Mutating a nanobody against TonB

The target is the energy transducer TonB from Rugamonas.

Target sequence: MSLLAGLLTSCYRQPTVLPPPPVTRAPAPAPTPAPGTRQAANLDDYKIQVARHIVAANPKQIFYGTLPPMLPAIVVLDFTIDSNGNIGNLRVHRSRDEDASSIAMNAVRQAEPLPRPGALLRGRHLAVTETFLFNRDYQFQLRTLAGPQ

Starting nanobody, numbered sequentially along the chain: QVQLQESGGGLVQAGGSLRLSCTVSGRTFSFYAFGWFRQAAGKGREFVAAMSLSGSKTYHTDSVKGRFTISKDSAKNTMYLQMNSLKPEDTAVYYCAHAIALRLLFEGESGLNWGQGTQVTVSS

Modelled complex:
Amino acid sequence: MSLLAGLLTSCYRQPTVLPPPPVTRAPAPAPTPAPGTRQAANLDDYKIQVARHIVAANPKQIFYGTLPPMLPAIVVLDFTIDSNGNIGNLRVHRSRDEDASSIAMNAVRQAEPLPRPGALLRGRHLAVTETFLFNRDYQFQLRTLAGPQ
Amino acid sequence: QVQLQESGGGLVQAGGSLRLSCTVSGRTFSFYAFGWFRQAAGKGREFVAAMSLSGSKTYHTDSVKGRFTISKDSAKNTMYLQMNSLKPEDTAVYYCAHAIALRLLFEGESGLNWGQGTQVTVSS
Repeated sequence: MSLLAGLLTSCYRQPTVLPPPPVTRAPAPAPTPAPGTRQAANLDDYKIQVARHIVAANPKQIFYGTLPPMLPAIVVLDFTIDSNGNIGNLRVHRSRDEDASSIAMNAVRQAEPLPRPGALLRGRHLAVTETFLFNRDYQFQLRTLAGPQ
Repeated sequence: QVQLQESGGGLVQAGGSLRLSCTVSGRTFSFYAFGWFRQAAGKGREFVAAMSLSGSKTYHTDSVKGRFTISKDSAKNTMYLQMNSLKPEDTAVYYCAHAIALRLLFEGESGLNWGQGTQVTVSS
């Protein structure tokens, strides 16, 4: 086993040690906004931000990939979001599986506080509907994030 | 890891009552469906009672309906089986179990954790 050739004697190259950049270089380019912290431009973008936040809070409850051809459970939740991202009026709008309903409601609560709606908030509360699409193992995808709608 | 500890078994005369407890270690007690199973000597383990995650649905096997009540106290991470009007045929080791949903609780032992059980003996 010989790693001797691996040195390449890269030191043959003239050292191109430039002076250290000034510590206070004025114009760093503005960083690209981090995912999940971008202010939403409209309601649709905000719903995506909320959905991503719910997913991030529940990583072990998520399945990835193609939706099964027959979903064992679908849960539709209604809730409101206030100026601080707090959830109100969380209720099951439609479900045929009470355990799936409980899992969905727990997932939304675990994500509290949600991203603040900011200028999208017209009154004291912003109403949101989200649909949970469950596989056989009671993991879910959110309709807002699941492929073309 | 979730661990289950059954307690409250013992010897009681027919017609008497016992309350079994199943204490769950862990902070996510509300994320599980729970059930009680029992195994009489020389028999297989059989379903007794179960409760959904929210507690909104409960199921009891026919032989215990009206006599046994499953309940929970989420603040204490404890599930209960109140057993009234006990009969000698209720004599068994009682086990608690959990799953992420009721259906998974019934469909198999994959993902189920059982305690050591608590003996209930009903004398005539």

All structures and changes in binding here are predictions, not measurements.

1. Problem: Binder Phe31, in CDR1, rests against target Asn106 and Gln110. Is Phe31Arg predicted to bind more tightly than the starting design, our reference? Solution: No, about as tightly, so the reference stays. In a shifted pose, the arginine hydrogen-bonds to target Gln61 and Gln110 and still lies against the latter. These polar contacts may offset the lost ring.

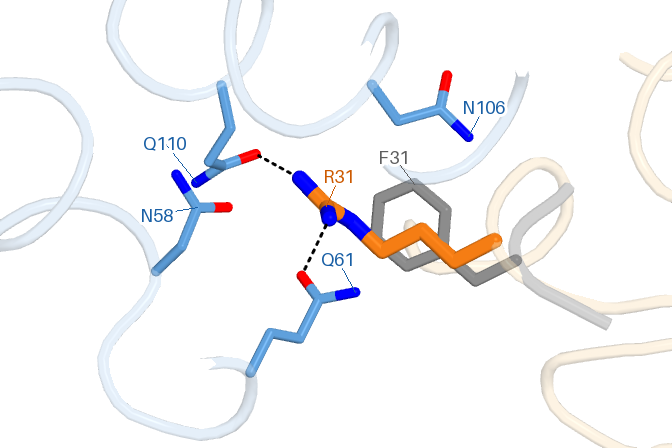
Phe31Arg, with the old side chain gray, the new one orange, and target Asn58, Gln61, Asn106 and Gln110 blue. Each close-up shows one of several predicted models, with close polar atoms joined by dashes; only those that persist from model to model count as bonds in the text.

2. Problem: Phe31Leu+Arg103Lys changes that same ring and a CDR3 arginine that hydrogen-bonds to the backbone of target Arg136. Where does it land in predicted binding? Solution: Below the reference, with no reliable placement on the target. Lysine keeps the charge but lacks arginine's reach and flat array of hydrogen-bond donors. That may matter, though either mutation could be responsible.

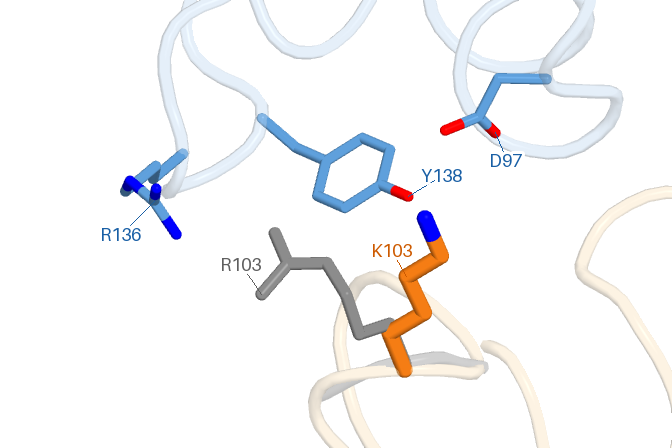
Arg103Lys, overlaid on the earlier pose, with target Asp97, Arg136 and Tyr138.

3. Problem: Arg103Val alone replaces the binder's link to the backbone of target Arg136. How should its predicted binding be ranked? Solution: Far below the reference, and no convincing complex emerges. Valine's short side chain cannot donate a hydrogen bond, which suggests that this link helps anchor CDR3.

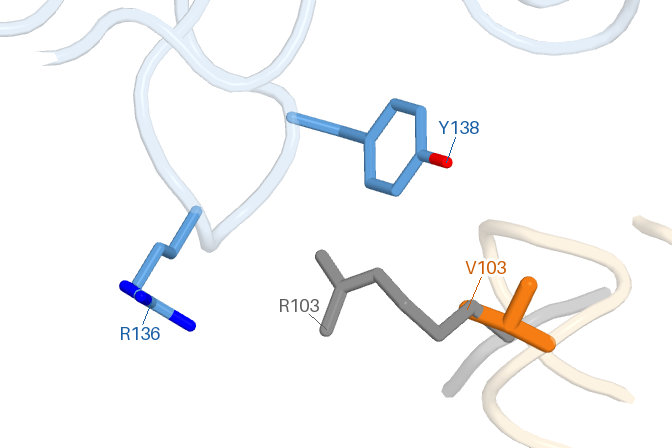
Arg103Val, overlaid on the earlier pose, with target Arg136 and Tyr138.

4. Problem: In CDR3, binder Ile100 grazes target Ile103 and Asp137, while binder Ser110 makes no lasting contact. Is Ile100Val+Ser110Gly expected to hold on more tightly? Solution: Seemingly yes, and it becomes the reference. Val100 brushes the same residues plus target Tyr138, and Gly110 stays clear. The pose shifts, and binder Lys57 leaves target Glu98. Smaller side chains may let the loop settle better, but neither mutation can be credited alone.

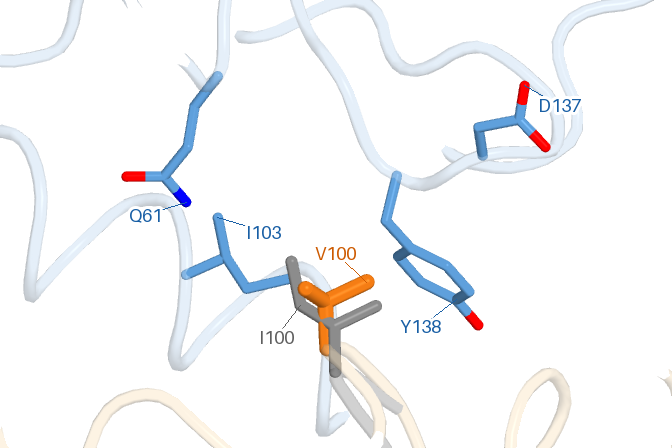
Ile100Val with target Gln61, Ile103, Asp137 and Tyr138.

5. Problem: Binder Arg103 bonds to the backbone of target Arg136 while sitting near that residue's positive charge. Characterise the predicted outcome of Arg103Asn. Solution: Greatly impaired binding, with no dependable pose. Asparagine removes the like charge and can donate hydrogen bonds, but is probably too short to reach the backbone.

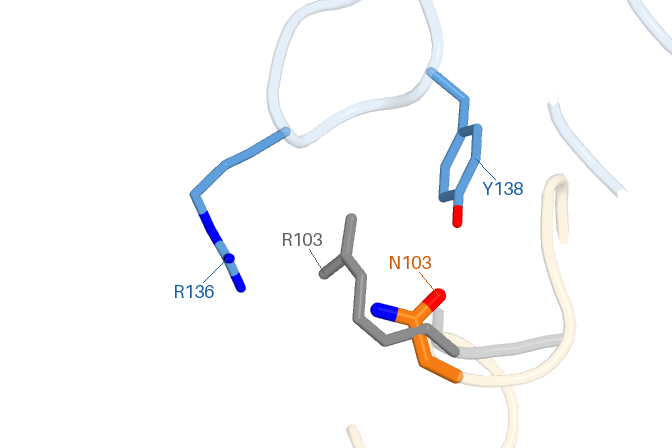
Arg103Asn, overlaid on the earlier pose, with target Arg136 and Tyr138.

6. Problem: Binder Ser54, in CDR2, hydrogen-bonds to target Glu98, and binder Glu107, in CDR3, forms a salt bridge with target Arg136. Is Ser54Thr+Glu107Leu predicted to bind more tightly than the reference? Solution: No, far less tightly, and its position is uncertain. Threonine keeps a hydroxyl whereas leucine cannot form a salt bridge, making Glu107Leu the likelier cause, although threonine's extra methyl could also interfere.

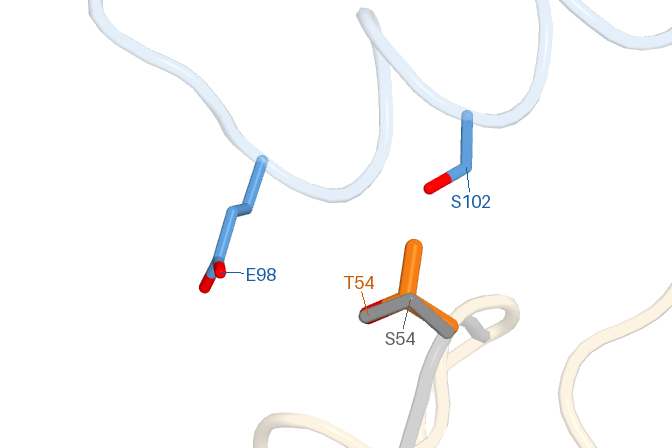
Ser54Thr with target Glu98 and Ser102.

7. Problem: Binder Leu104, in CDR3, nestles against target Asp137 and Tyr138. Where does Leu104Phe land in predicted binding? Solution: Far below the reference, without a trustworthy pose. Both side chains are hydrophobic, so shape is the likely issue: a broad, rigid ring may not fit where leucine does.

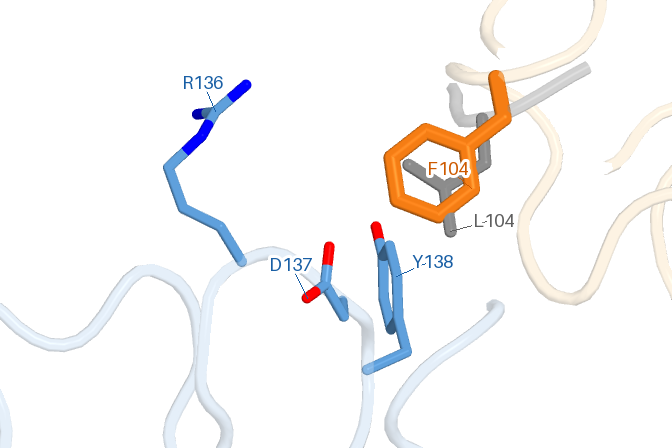
Leu104Phe, overlaid on the earlier pose, with target Arg136, Asp137 and Tyr138.

8. Problem: Binder Arg27, in CDR1, only skims target Gln61. How should Arg27Lys rank in predicted binding? Solution: About level with the reference, which stays. The pose shifts and the lysine finds no persistent partner, so the original contact probably contributes little.

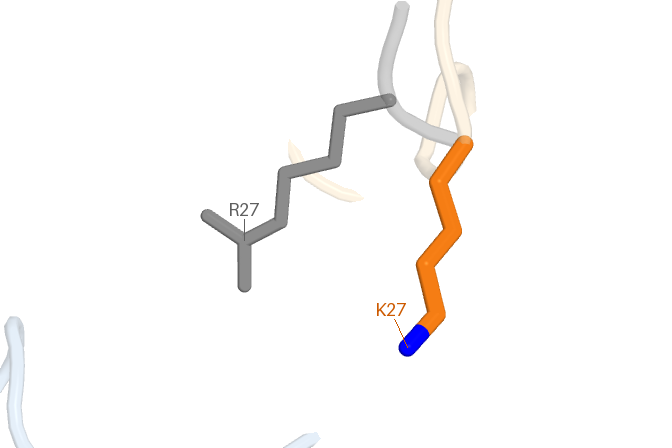
Arg27Lys, with the old binder overlaid on the new pose and no target residue near enough to draw.

9. Problem: Binder Leu53, in CDR2, lies against target Asp99, Ser102 and Ile103, and its backbone hydrogen-bonds to that aspartate. Is Leu53Thr expected to hold on more tightly? Solution: Seemingly not; its grip loosens greatly, and no credible pose remains. Smaller and more polar, threonine probably covers this helical patch poorly.

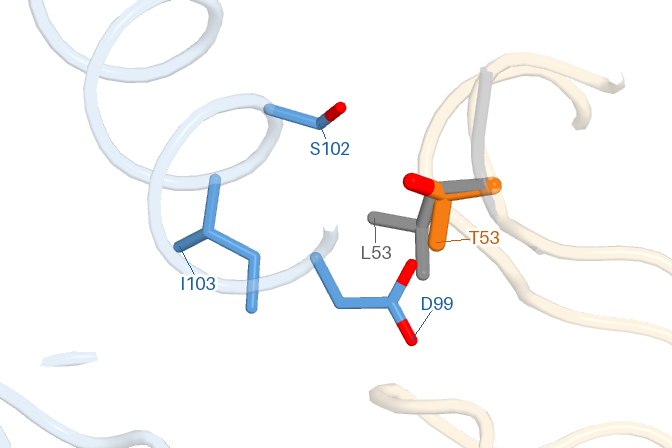
Leu53Thr, overlaid on the earlier pose, with target Asp99, Ser102 and Ile103.

10. Problem: Leu53Ile changes the same leucine, facing target Asp99, Ser102 and Ile103. Characterise the predicted outcome. Solution: Greatly improved binding, making this the reference. The pose shifts, yet isoleucine keeps the same partners and backbone hydrogen bond, so the contacts alone do not explain the gain. It branches near the backbone like threonine but retains leucine's nonpolar bulk, a combination that may fit more snugly.

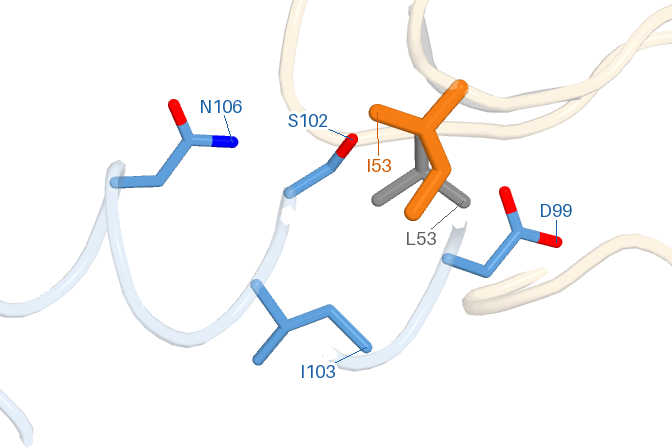
Leu53Ile with target Asp99, Ser102, Ile103 and Asn106.

11. Problem: The backbone of binder Ser30, in CDR1, hydrogen-bonds to target Asn106, and binder Ser52, in CDR2, bonds to target Glu98. Is Ser30Lys+Ser52Gly predicted to bind more tightly than the reference? Solution: No, less tightly. In the shifted pose, Lys30 merely grazes target Asn106 and Gly52 grazes target Asp99. Binder Ser54 also loses its bond to Glu98. Thinning the hydroxyls around that carboxylate is a plausible cause, though Ser30Lys may share the cost.

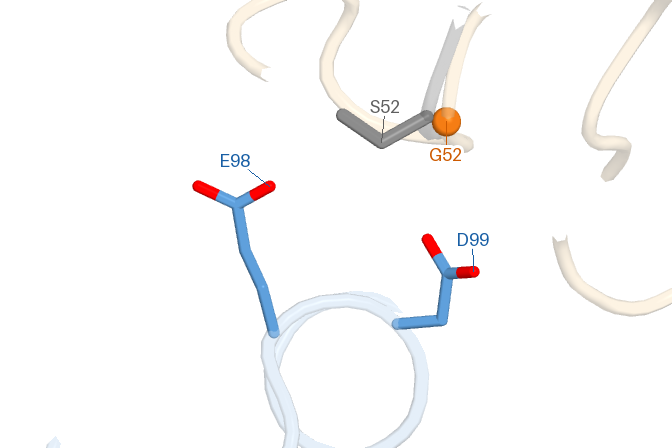
Ser52Gly with target Glu98 and Asp99.

12. Problem: In CDR3, binder Leu102 makes a backbone hydrogen bond to target Asp99, and binder Arg103 bonds to the backbone of target Arg136. Where does Leu102Asp+Arg103Tyr land in predicted binding? Solution: Far below the reference, with its placement unresolved. The new aspartate may be repelled by target Asp99, and tyrosine is unlikely to reproduce arginine's bonding geometry. Either could suffice.

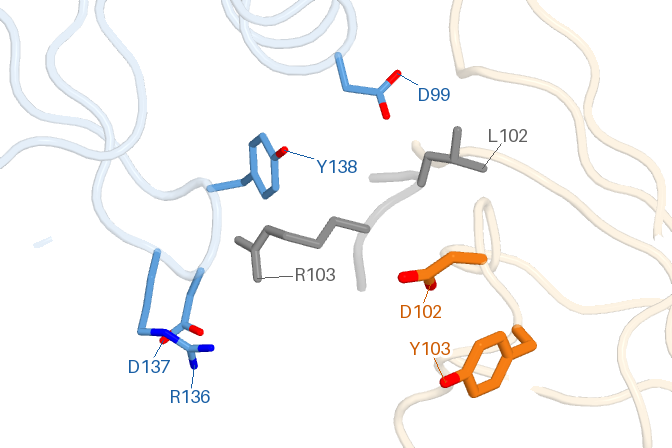
Leu102Asp+Arg103Tyr, overlaid on the earlier pose, with target Asp99, Arg136, Asp137 and Tyr138.

13. Problem: Binder Val100 lightly touches target Ile103 and Tyr138. How should Val100Phe rank in predicted binding? Solution: Below the reference. The pose shifts, and the ring keeps only a faint contact with target Ile103. Extra bulk buys no extra packing, suggesting that a compact side chain suits this position.

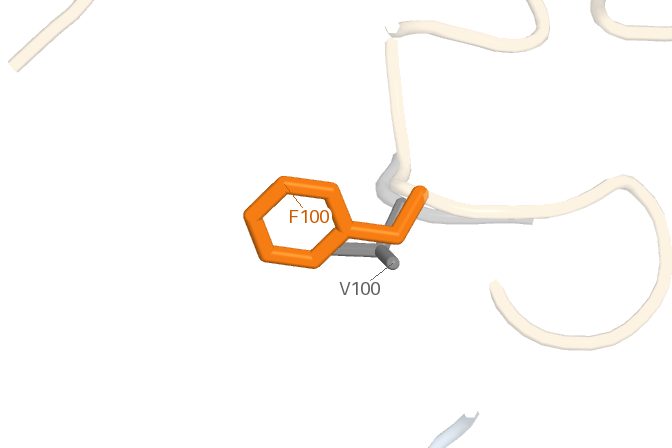
Val100Phe, with the old binder overlaid on the new pose and no target residue near enough to draw.

14. Problem: Binder Phe31 leans on target Asn106 and Gln110, and binder Ala101, in CDR3, sits against target Asp99 and Tyr138. Is Phe31Gln+Ala101Gly expected to hold on more tightly? Solution: Seemingly not; its grip loosens greatly. Both new residues only brush those partners. As the pose shifts, binder Val100 settles against target Tyr138, but binder Glu107 loses its salt bridge to target Arg136. Weaker packing at both sites probably contributes, in unknown shares.

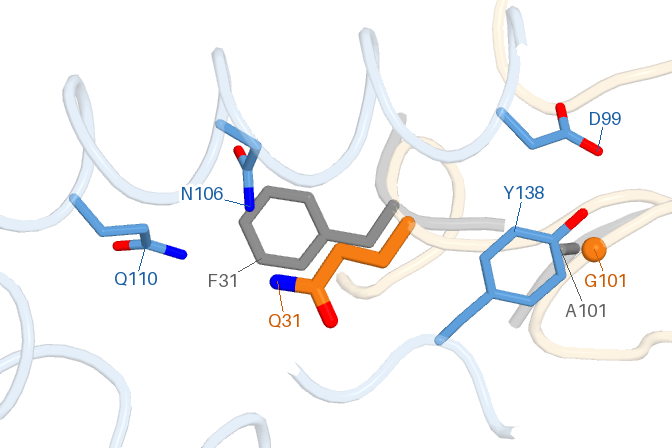
Phe31Gln+Ala101Gly with target Asp99, Asn106, Gln110 and Tyr138.

15. Problem: Phe31Glu alone replaces the binder's ring beside target Asn106 and Gln110. Characterise the predicted outcome. Solution: Impaired binding. The pose shifts and the glutamate makes no sustained contact. Unlike arginine in design 1, it apparently offers nothing in exchange for the ring, perhaps because it is shorter and cannot donate hydrogen bonds to the target's amides.

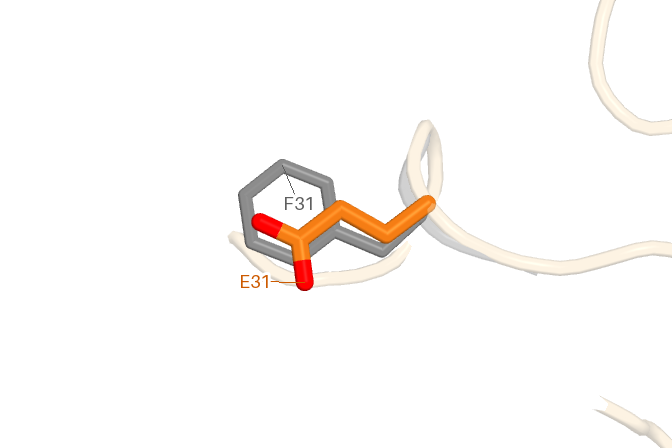
Phe31Glu, with the old binder overlaid on the new pose and no target residue near enough to draw.

16. Problem: Binder Leu102 engages target Asp99 through a backbone hydrogen bond. Is Leu102His predicted to bind more tightly than the reference? Solution: No, far less tightly. The nanobody adopts a different pose, with the histidine against target Tyr138 and that bond gone. Even a backbone contact can depend on its side chain, and leucine may help hold the loop in position.

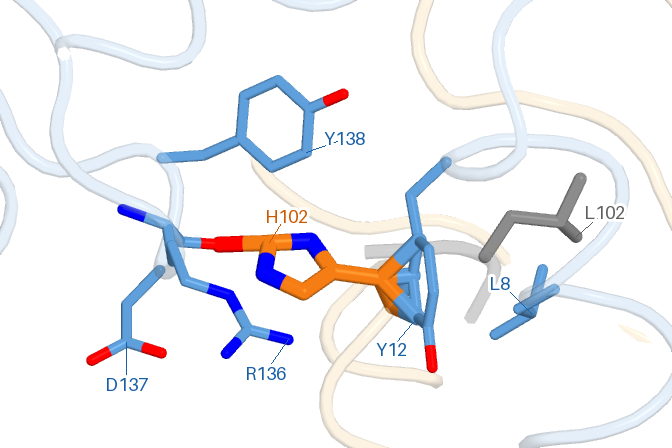
Leu102His, with the old binder overlaid on the new pose, and target Leu8, Tyr12, Arg136, Asp137 and Tyr138.

17. Problem: Binder Ala99 and Phe106, both in CDR3, have no regular contact with the target. Where does Ala99Gly+Phe106Arg land in predicted binding? Solution: Above the reference, which it replaces. Neither new residue engages the target, but the pose shifts and binder Val100 now presses against target Tyr138. The benefit may come indirectly through loop shape, and cannot be assigned to either mutation.

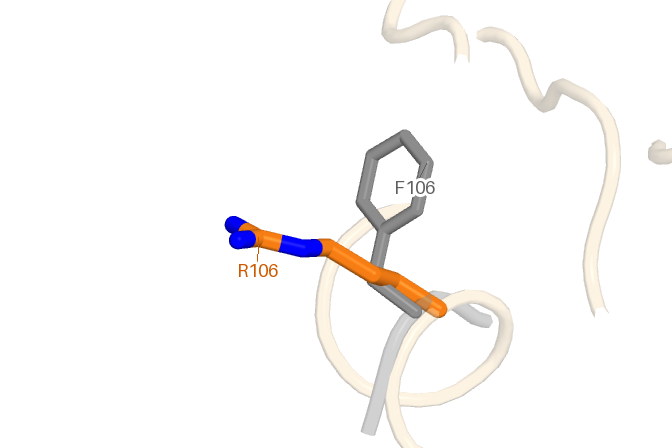
Phe106Arg, with no target residue near enough to draw.

18. Problem: Binder Arg103 bonds to the backbone of target Arg136, and binder Leu104 lies against target Asp137 and Tyr138. How should Arg103Glu+Leu104Ser rank in predicted binding? Solution: Far below the reference, with no well-supported pose. Glutamate might seem a natural partner for target Arg136, but it cannot donate the hydrogen bond, and serine gives up leucine's nonpolar surface. Both losses may contribute.

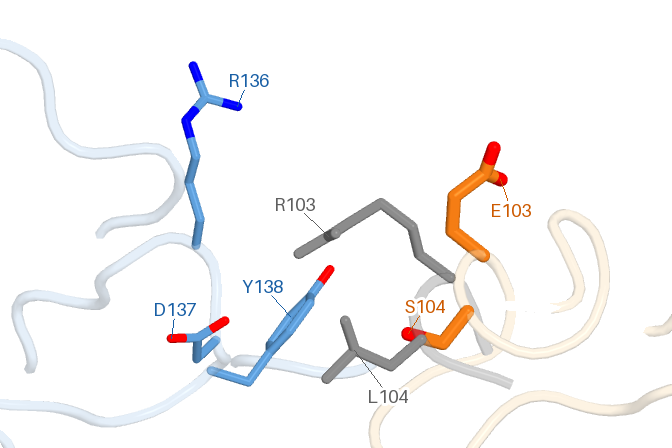
Arg103Glu+Leu104Ser with target Arg136, Asp137 and Tyr138.

The best overall is design 17, carrying Leu53Ile+Ala99Gly+Ile100Val+Phe106Arg+Ser110Gly. Its interface is modelled with confidence, and its predicted binding is far better than the starting nanobody's.

Final sequence: QVQLQESGGGLVQAGGSLRLSCTVSGRTFSFYAFGWFRQAAGKGREFVAAMSISGSKTYHTDSVKGRFTISKDSAKNTMYLQMNSLKPEDTAVYYCAHGVALRLLREGEGGLNWGQGTQVTVSS

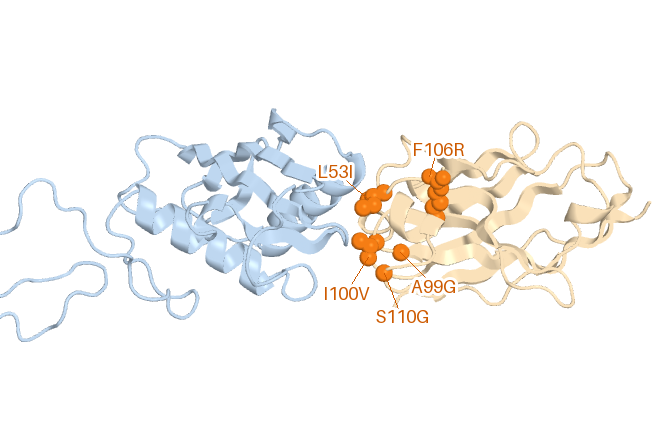
The final complex, with the target pale blue, the binder pale orange, and side chains that differ from the start as orange spheres.

What does this target want from a binder? Along its helical surface, the predictions favor isoleucine at binder position 53, covering target Asp99, Ser102 and Ile103. They favor keeping the small hydroxyls of binder Ser52, Ser54 and Ser56 around target Glu98, and binder Leu102 with its backbone bond to target Asp99. Facing target Asn106 and Gln110, binder position 31 suits phenylalanine, with arginine about equal in the starting design.

Around target Arg136, Asp137 and Tyr138, the predictions favor compact nonpolar side chains at binder Val100, Ala101 and Leu104, with binder Glu107 supplying a salt bridge. Binder Arg103 appears essential despite the nearby like charge, since every design that replaces it fares worse. Smaller or noncontacting residues elsewhere in CDR3 may help, though the gains come only from paired mutations.

The predictions argue against rings at binder positions 100, 102 and 104, a small polar residue at 53, and glutamate at 31.